# Designing a minibinder against the sulfurtransferase-like protein YedF

The target was the sulfurtransferase-like selenium metabolism protein YedF from Arcobacteraceae.

Target sequence: MEEKATRKLFSNKTYEKRQTIMQQDTKDKTVFLKSDKIGEGELGSMLIRGFLKAMVEQEKLPSKIICVNSAVLLTTTNDENDDALIALKDLQSKGVEIFSCGTCLDFYEKRDDLKVGVAGNAMDTIQTLLNTNTVTL

Starting minibinder: GETYTSSMKEPHELTYKGGATVRIMKLEKNTLMVVATIGNRSYIVIYEAKNLIVTVDEDKKKDIVTVTITDEDGDKIIMTLDLNTKEVEIEIIQ

Predicted structure:
């Protein structure tokens, strides 16, 4: 078997422009977030933030995070110090693709408020969930 | 081939023989993310610059896909996917 690594290596580049190049083993792991909490209340809010922060520190990262329902509030918060937003931005900078449900963004009137990731749609979401190894929090 | 600019409004995904994919998305006003997946690996470029242009060309005789990301200064990143060997080369041109 001969899948070979890239010959033009990951090189960090210019401080005048930002060009980031990464290579990762494909795990086809998708994290599916259905809520801005794990469970209810203040503890639920702390838990989603704690797990996202811990995810940033892992050697193996998901390829995608998909946010639906109230989870889109995490990607659209105006609180730039929100630990969930910070973690999600850090994950994106490490090559994780982050999607927020477009219909959900419209429901919360947050379509123009994304601070991380891009809008996604239901067809692509279902296709991803059916074709990758999905975990949910 | 296909051409995308930094004014794109939604993600695009291109699929090639053998299951290789190239995904192109705008992260914010001057930042694009390109993800090439082939074999068991993903190759990610995040490029922040003004007026980025991405071109994707497929040479069906050689089974090579070339993704070129060019900024307004003429600097580029070129990703070359060999669909048969599943090798990817990435060049930075400044």
């Amino acid at each position: 078997m001969e899948e070979k690594a890239t010959r033009k290596l990951f090189s960090n580049k210019t401080y005048e422009k930002r060009q980031t190049i990464m290579q990762q083993d494909t795990k086809d792991k998708t994290v599916f977030l259905k809520s801005d909490k794990i469970g209810e209340g203040e503890l639920g809010s702390m838990l989603i933030r704690g797990f996202l922060k811990a995810m940033v520190e892992q050697e193996k990262l998901p390829s995608k995070i998909i946010c639906v329902n109230s989870a889109v509030l995490l990607t659209t918060t105006n609180d730039e110090n929100d630990d969930a937003l910070i973690a999600l931005k850090d994950l994106q900078s490490k090559g994780v693709e982050i999607f927020s449900c477009g219909t959900c963004l419209d429901f919360y009137e947050k379509r123009d408020d994304l601070k991380v990731g891009v809008a996604g749609n239901a067809m692509d979401t279902i296709q991803t969930l059916l074709n990758t190894n999905t975990v949910t929090l | 081939g296909e051409t995308y600019t930094s004014s794109m409004k939604e993600p695009h995904e291109l699929t090639y023989k053998g299951g290789a994919t190239v995904r192109i998305m705008k992260l914010e006003k001057n930042t694009l993310m390109v993800v090439a997946t082939i074999g068991n690996r993903s190759y990610i470029v995040i490029y922040e610059a003004k007026n980025l242009i991405v071109t994707v060309d497929e040479d069906k005789k050689k089974d090579i896909v070339t993704v070129t990301i060019t900024d307004e200064d003429g600097d580029k990143i070129i990703m070359t996917l060999d669909l048969n060997t599943k090798e990817v080369e990435i060049e930075i041109i400044q």

All structures and changes in binding described here were computed by a model assessing predicted interfaces, and none was measured.

## The pairing strand and its flanks

In round 1, K26R+L27R+Y47Q+D71G was predicted to be severely damaging. The variant could not be placed reliably on the target. In the starting design, binder Leu27 lay against target Gln92, Tyr47 rested on and hydrogen-bonded to target Gln19, and Asp71 formed a salt bridge with target Lys17, while Lys26 only grazed target Val118. Disturbing these scattered supports together may have been too much, and the starting design remained the incumbent.

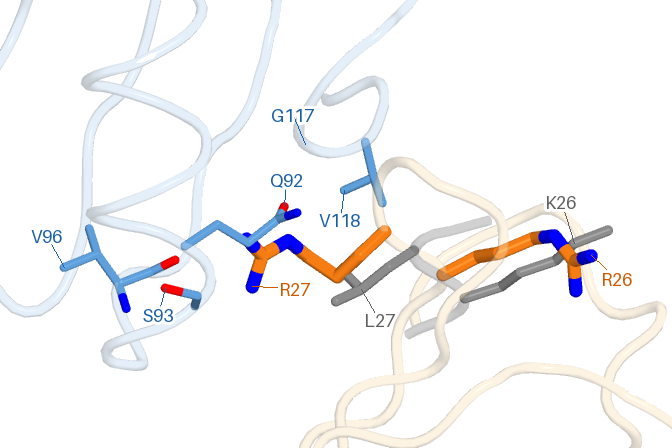
L27R and K26R, laid onto the earlier design's pose near target Gln92 and Val118, with old side chains gray, new ones orange and target residues blue. Here and below, any dashes link polar atoms that lie close in one sampled model; a bond that most other predictions lack is treated as absent in the text.

Round 2, I44R+I92L, was expected to reduce affinity sharply. Again no credible complex emerged. Binder Ile44 sat in the strand that paired backbone to backbone with target residues 18 to 26, its side chain against Met22 and Gln24, and Ile92 contacted target Ile21. A long, charged arginine in that snug strand position seemed the likelier problem, though the leucine was not tested separately.

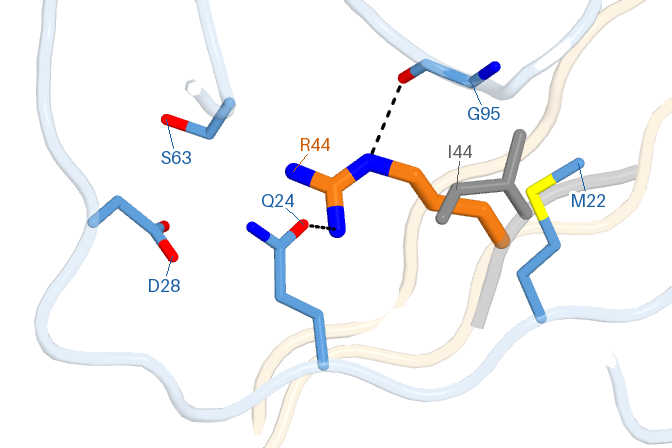
I44R beside target Met22, Gln24 and Gly95.

S42R+D75A, in round 3, was expected to enhance affinity greatly. Binder Ser42 had offered only backbone pairing with target Gln24. Arginine kept this, added a hydrogen bond to Gln24, lay along target Thr26 and Ser63, and reached both the backbone of Gly95 and, through a salt bridge, Glu97. Binder Ile44 also settled against target Gly95, and Glu28 against target Lys115. Since Ala75 gave up the salt bridge to target Lys17, the arginine was the more plausible source of the gain. This variant became the incumbent.

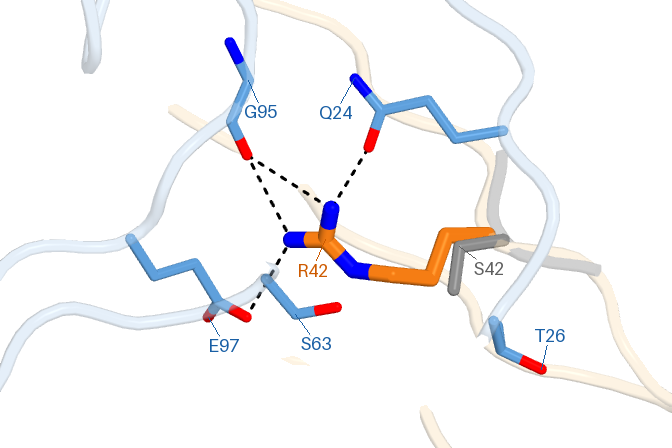
S42R among target Gln24, Thr26, Ser63, Gly95 and Glu97.

Round 4 brought E13K+N30D+A75D+I77V, which was predicted to be advantageous. Binder position 13, previously without a steady contact, now formed a salt bridge with target Asp124, as did binder Arg23. The restored Asp75 paired with the target's Lys13 and Lys17. Val77 kept its contact with target Gln19 but lost Ile21, and position 30 stayed clear of the target. Better charge matching probably outweighed the lost packing, and all four mutations were carried forward.

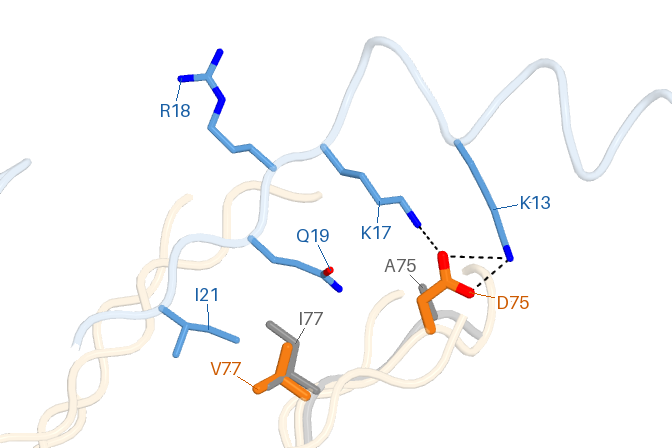
I77V and A75D near target Lys13, Lys17, Gln19 and Ile21.

## From target Thr26 to Thr20 and Ile21

For round 5, N40G+E58Y was predicted to be tolerated, with no real gain. Binder Asn40, in the loop leading into the pairing strand, had hydrogen-bonded through its backbone to target Thr26; the glycine merely brushed Asp25 and Thr26. Position 58 made no lasting contact either way. This end of the pairing seemed able to loosen at little cost, and the incumbent stayed.

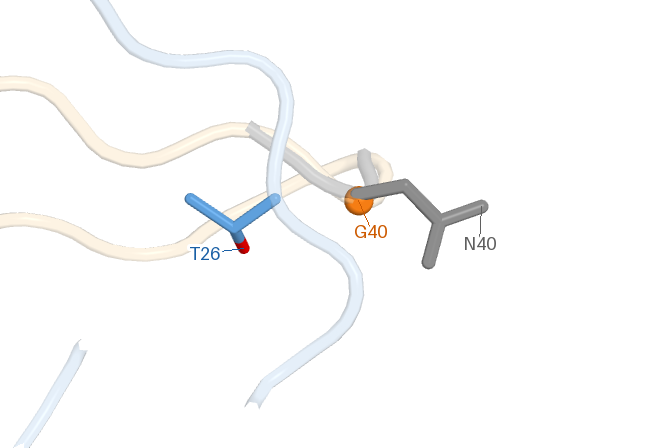
N40G next to target Thr26.

S6D+N40G+I92V in round 6 was expected to leave affinity about the same. This time Gly40 kept the backbone hydrogen bonds to target Thr26, suggesting that they did not need the asparagine side chain. Shortening binder Ile92 to valine weakened its contact with target Ile21 to a glancing one, and position 6 remained off the interface. Nothing was carried forward.

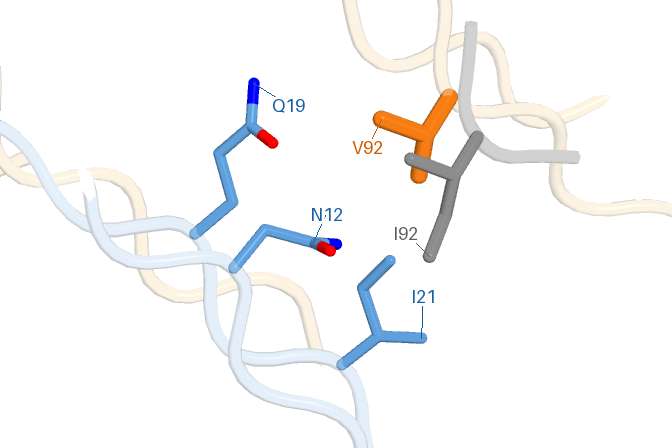
I92V near target Asn12, Gln19 and Ile21.

Round 7's I46V+A49G+D75S was expected to hurt badly. Binder Val46 still paired with the backbone of target Thr20 but no longer reached Met22 or Ser93, and Ile44 lost target Gly95. Gly49 shed the alanine's faint contacts with target Glu16 and Lys17. Ser75 traded its lysine salt bridges for a hydrogen bond to target Arg18, which binder Asp71 and Asp73 now also engaged. Because the round 3 design had fared well without Asp75, thinner packing along the strand was the more persuasive explanation, although it was not isolated.

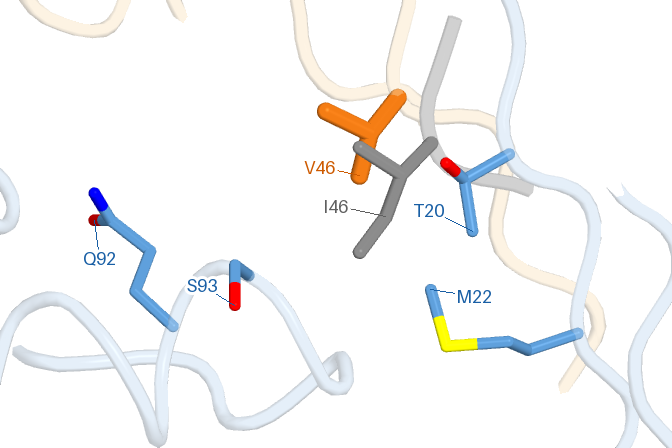
I46V with target Thr20, Met22 and Ser93.

With N40G+T80R+I92V, round 8 was predicted to be neutral. Binder Gly40 again held the backbone of target Thr26, Val92 only skimmed target Gln19 and Ile21, and position 80 had no steady partner as threonine or arginine. The round 4 design remained the incumbent.

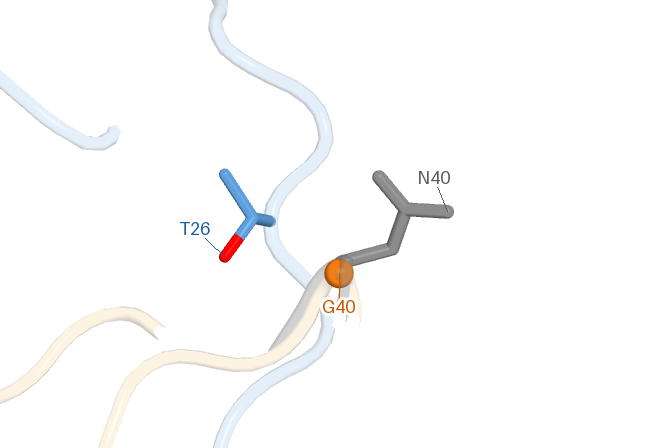
N40G alongside target Thr26.

## Around target Gly95 and Glu97, and the outer loops

Round 9 combined E28D+R42T+I44R+E48V and was predicted to be heavily damaging. The model found no dependable arrangement of the two chains. Threonine was too short to reproduce binder Arg42's reach to target Ser63, Gly95 and Glu97, and arginine again displaced the hydrophobic Ile44. The side chains of binder Glu28 and Glu48, which had lain against target Lys115 and Arg18, changed as well, so the blame could not be apportioned.

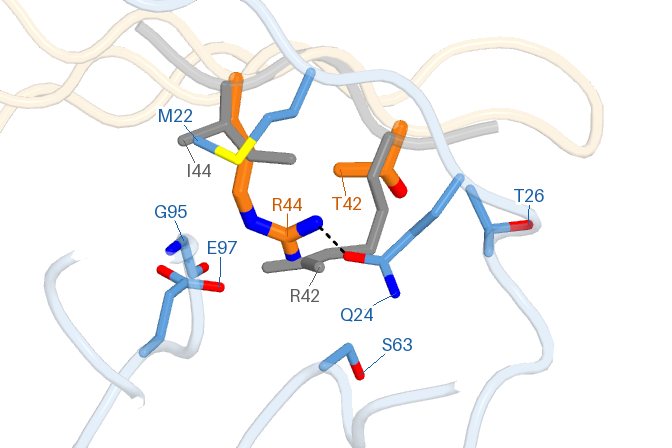
I44R and R42T near target Met22, Gln24, Gly95 and Glu97.

K61D+T80R, in round 10, was expected neither to help nor to hurt. Binder positions 61, in a loop, and 80, in a strand, had no steady target contact before or after, which presumably explains why even a charge reversal mattered so little. The incumbent was kept.

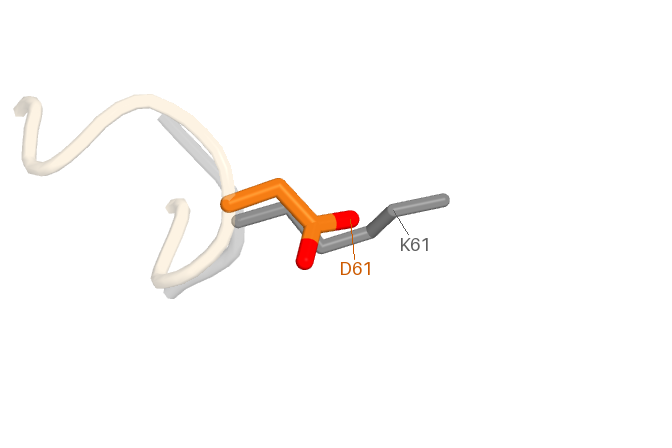
K61D, with no target residue close enough to be drawn.

In round 11, L27Q+E28D+V35L+R42K was expected to reduce affinity steeply. No trustworthy binding mode was predicted. Lysine preserved the charge of binder Arg42 but lacked the broad guanidinium group that can donate hydrogen bonds in several directions. That may have mattered, but so may the changes to binder Leu27, Glu28 and Val35, which had rested on target Gln92, Lys115 and Glu97, respectively.

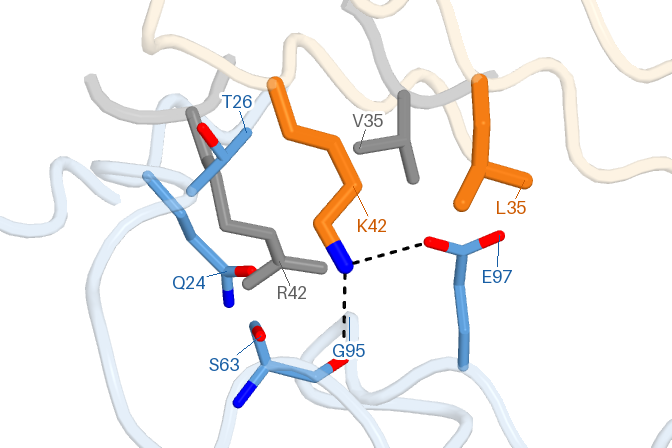
R42K and V35L near target Gln24, Ser63, Gly95 and Glu97.

Round 12 introduced M33N+I44H+V45Y+I92S, predicted to be very damaging. The binder's placement was again uncertain. Polar residues replaced binder Met33, which had covered target Gly95 and Glu97, along with Ile44 and Ile92. A bulky tyrosine replaced Val45, which had lightly touched target Thr20 and Ile21. Every replacement of Ile44 had now coincided with a large predicted loss, consistent with a need for an aliphatic side chain, though other mutations always came with it.

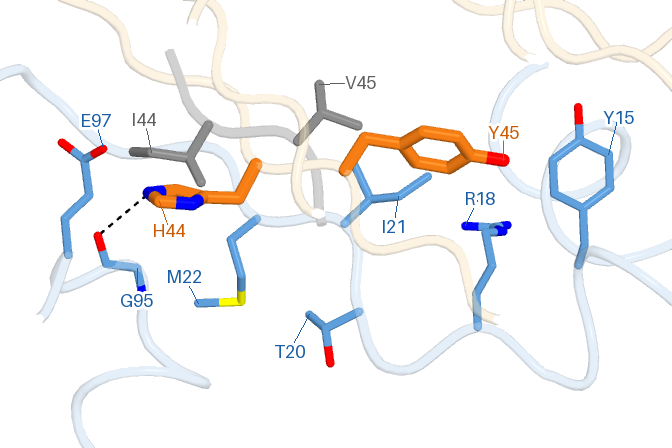
I44H and V45Y facing target Thr20, Ile21, Met22 and Gly95.

M33F+R41V+V45I+E48Y in round 13 was expected to hurt considerably. Most contacts nevertheless survived: binder Phe33 still covered target Gly95 and Glu97, Tyr48 still paired with and leaned on target Arg18, and Ile45 remained marginal. Val41 touched target Gln23 but lost the backbone hydrogen bond to Thr26, while Arg42 lost its bond to the backbone of target Ser63 and Ala49 gained contact with target Lys17. Removing an acid beside target Arg18 may have cost something, but these modest shifts did not fully explain so large a drop.

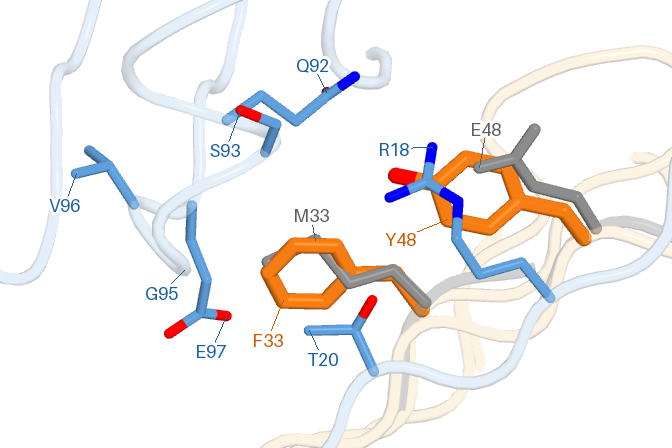
M33F and E48Y with target Arg18, Gly95 and Glu97.

## The Gln19 to Gln23 face and the Val118 flank

Round 14, E28N+Y43H+K50M+K76E, was predicted to be tolerated. Binder His43 kept the tyrosine's contact with target Gln23 and added a hydrogen bond to it, while Asn28 let go of target Lys115. Met50 lost a faint touch on target Glu16, and position 76 still only grazed target Gln19. The changes were either minor or cancelled out, and the incumbent stood.

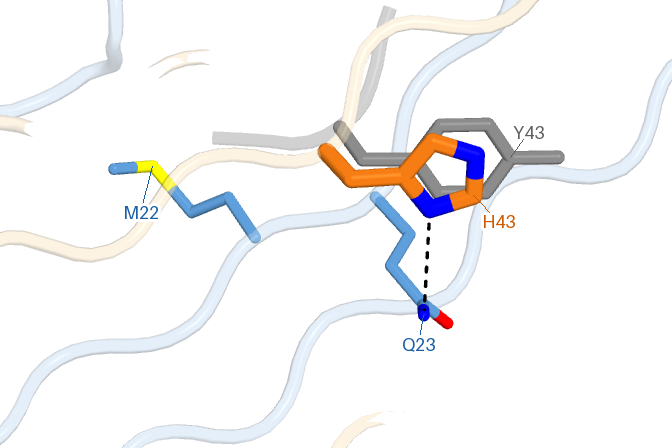
Y43H beside target Met22 and Gln23.

In round 15, L32F+T80R+I92V was expected to enhance affinity. The contacts did not explain why: binder positions 32 and 80 had no steady target partner, and Val92 touched target Ile21 less than isoleucine had. T80R and I92V had appeared in neutral variants, which hinted at Phe32, perhaps acting through the binder's own packing, but it was never tested alone. All three mutations entered the new incumbent.

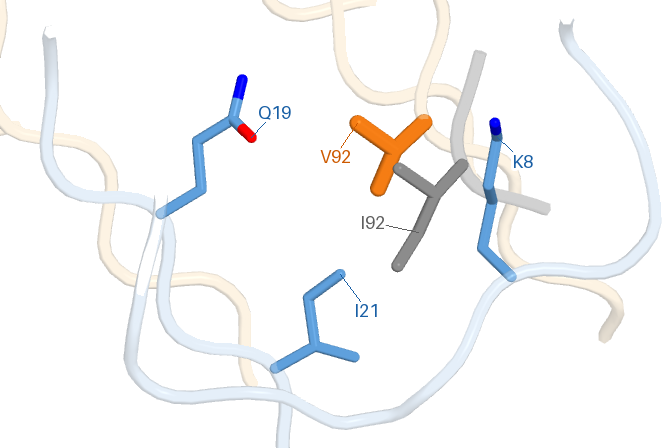
I92V near target Lys8, Gln19 and Ile21.

R23Q+M25Y+K26W, in round 16, was predicted to be strongly damaging. Binder Arg23 had formed salt bridges with target Glu97 and Asp124 and lain against Phe99; glutamine scarcely reached Glu97. Salt bridges from binder Lys13 to target Asp124 and from binder Glu10 to target Arg111 also vanished. Tyr25 kept the methionine's contacts with target Glu97 and Val118, adding a hydrogen bond to Glu97 and contact with Phe99, while position 26 stayed peripheral. Neither this nor extra packing around target Ile21 compensated, suggesting that the charged network mattered more.

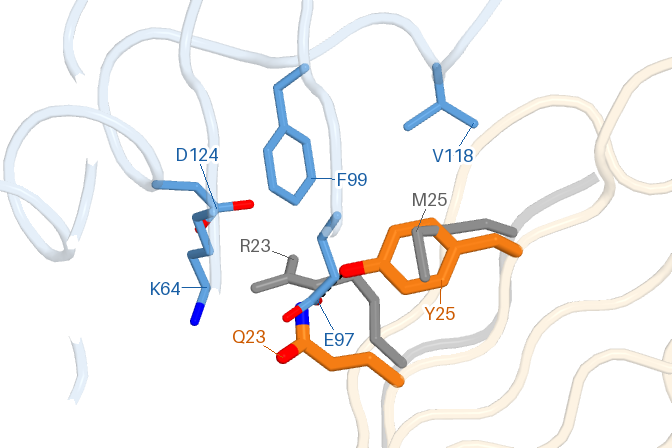
M25Y and R23Q facing target Glu97, Phe99, Val118 and Asp124.

Round 17 tried Y47H+D75W, which was expected to reduce affinity substantially. Binder His47 retained both the hydrogen bond and the packing with target Gln19. Trp75 exchanged the salt bridge to target Lys17 for contact with Glu16 and Gln19; binder Val45 and Val77 gained target Ile21, while Glu28 lost target Lys115. Given how alanine had fared at position 75, the missing charge alone was an unconvincing cause. The bulky indole may have shifted the binder, or histidine may have been a poorer partner than its contacts implied.

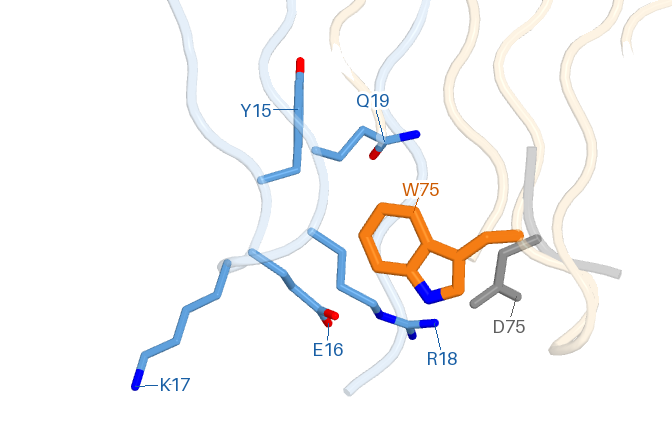
D75W near target Glu16, Lys17 and Gln19.

## What YedF wants from a binder

The best design overall came from round 15. It carried E13K+N30D+L32F+S42R+I77V+T80R+I92V relative to the start, with a confidently modelled interface and a large predicted gain in binding.

Final minibinder: GETYTSSMKEPHKLTYKGGATVRIMKLEKDTFMVVATIGNRRYIVIYEAKNLIVTVDEDKKKDIVTVTITDEDGDKVIMRLDLNTKEVEIEVIQ

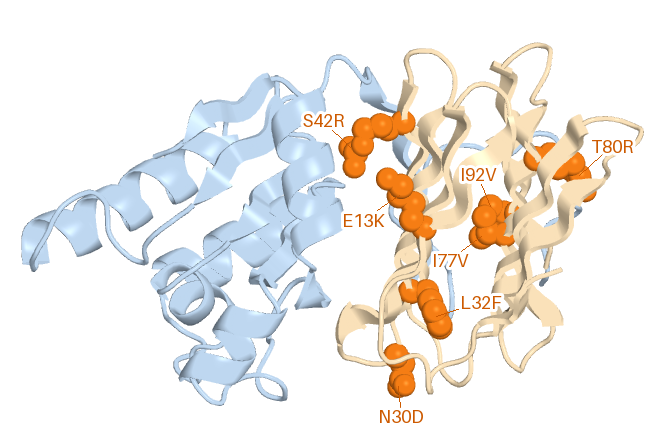
The final complex, with the target pale blue, the binder pale orange and side chains that differ from the start shown as orange spheres.

The predictions favored a binder whose residues 40 to 48 ran antiparallel to target residues 18 to 26, pairing through the backbone. Along that strand they favored arginine at 42, reaching target Ser63, Gly95 and Glu97, and isoleucines at 44 and 46, covering target Met22. The best design also kept Tyr47 on target Gln19 and Glu48 against target Arg18, with binder Leu27, Met33 and Val35 lying over the target surface from Gln92 to Glu97.

On the flanks, the predictions favored complementary charge: binder Arg23 and Lys13 toward target Glu97 and Asp124, and binder aspartates 71, 73 and 75 around target Lys17, although Asp75 was not indispensable. Glycine at binder position 40, histidine at 43 and valine at 92 were accommodated, as were charge changes away from the interface.

Since mutations always came in groups, the cautions are inferences. The predictions argued against charged or polar residues at binder position 44, a shorter side chain at 46, replacing Arg42 even with lysine, neutralizing Arg23, and placing a bulky aromatic at 75.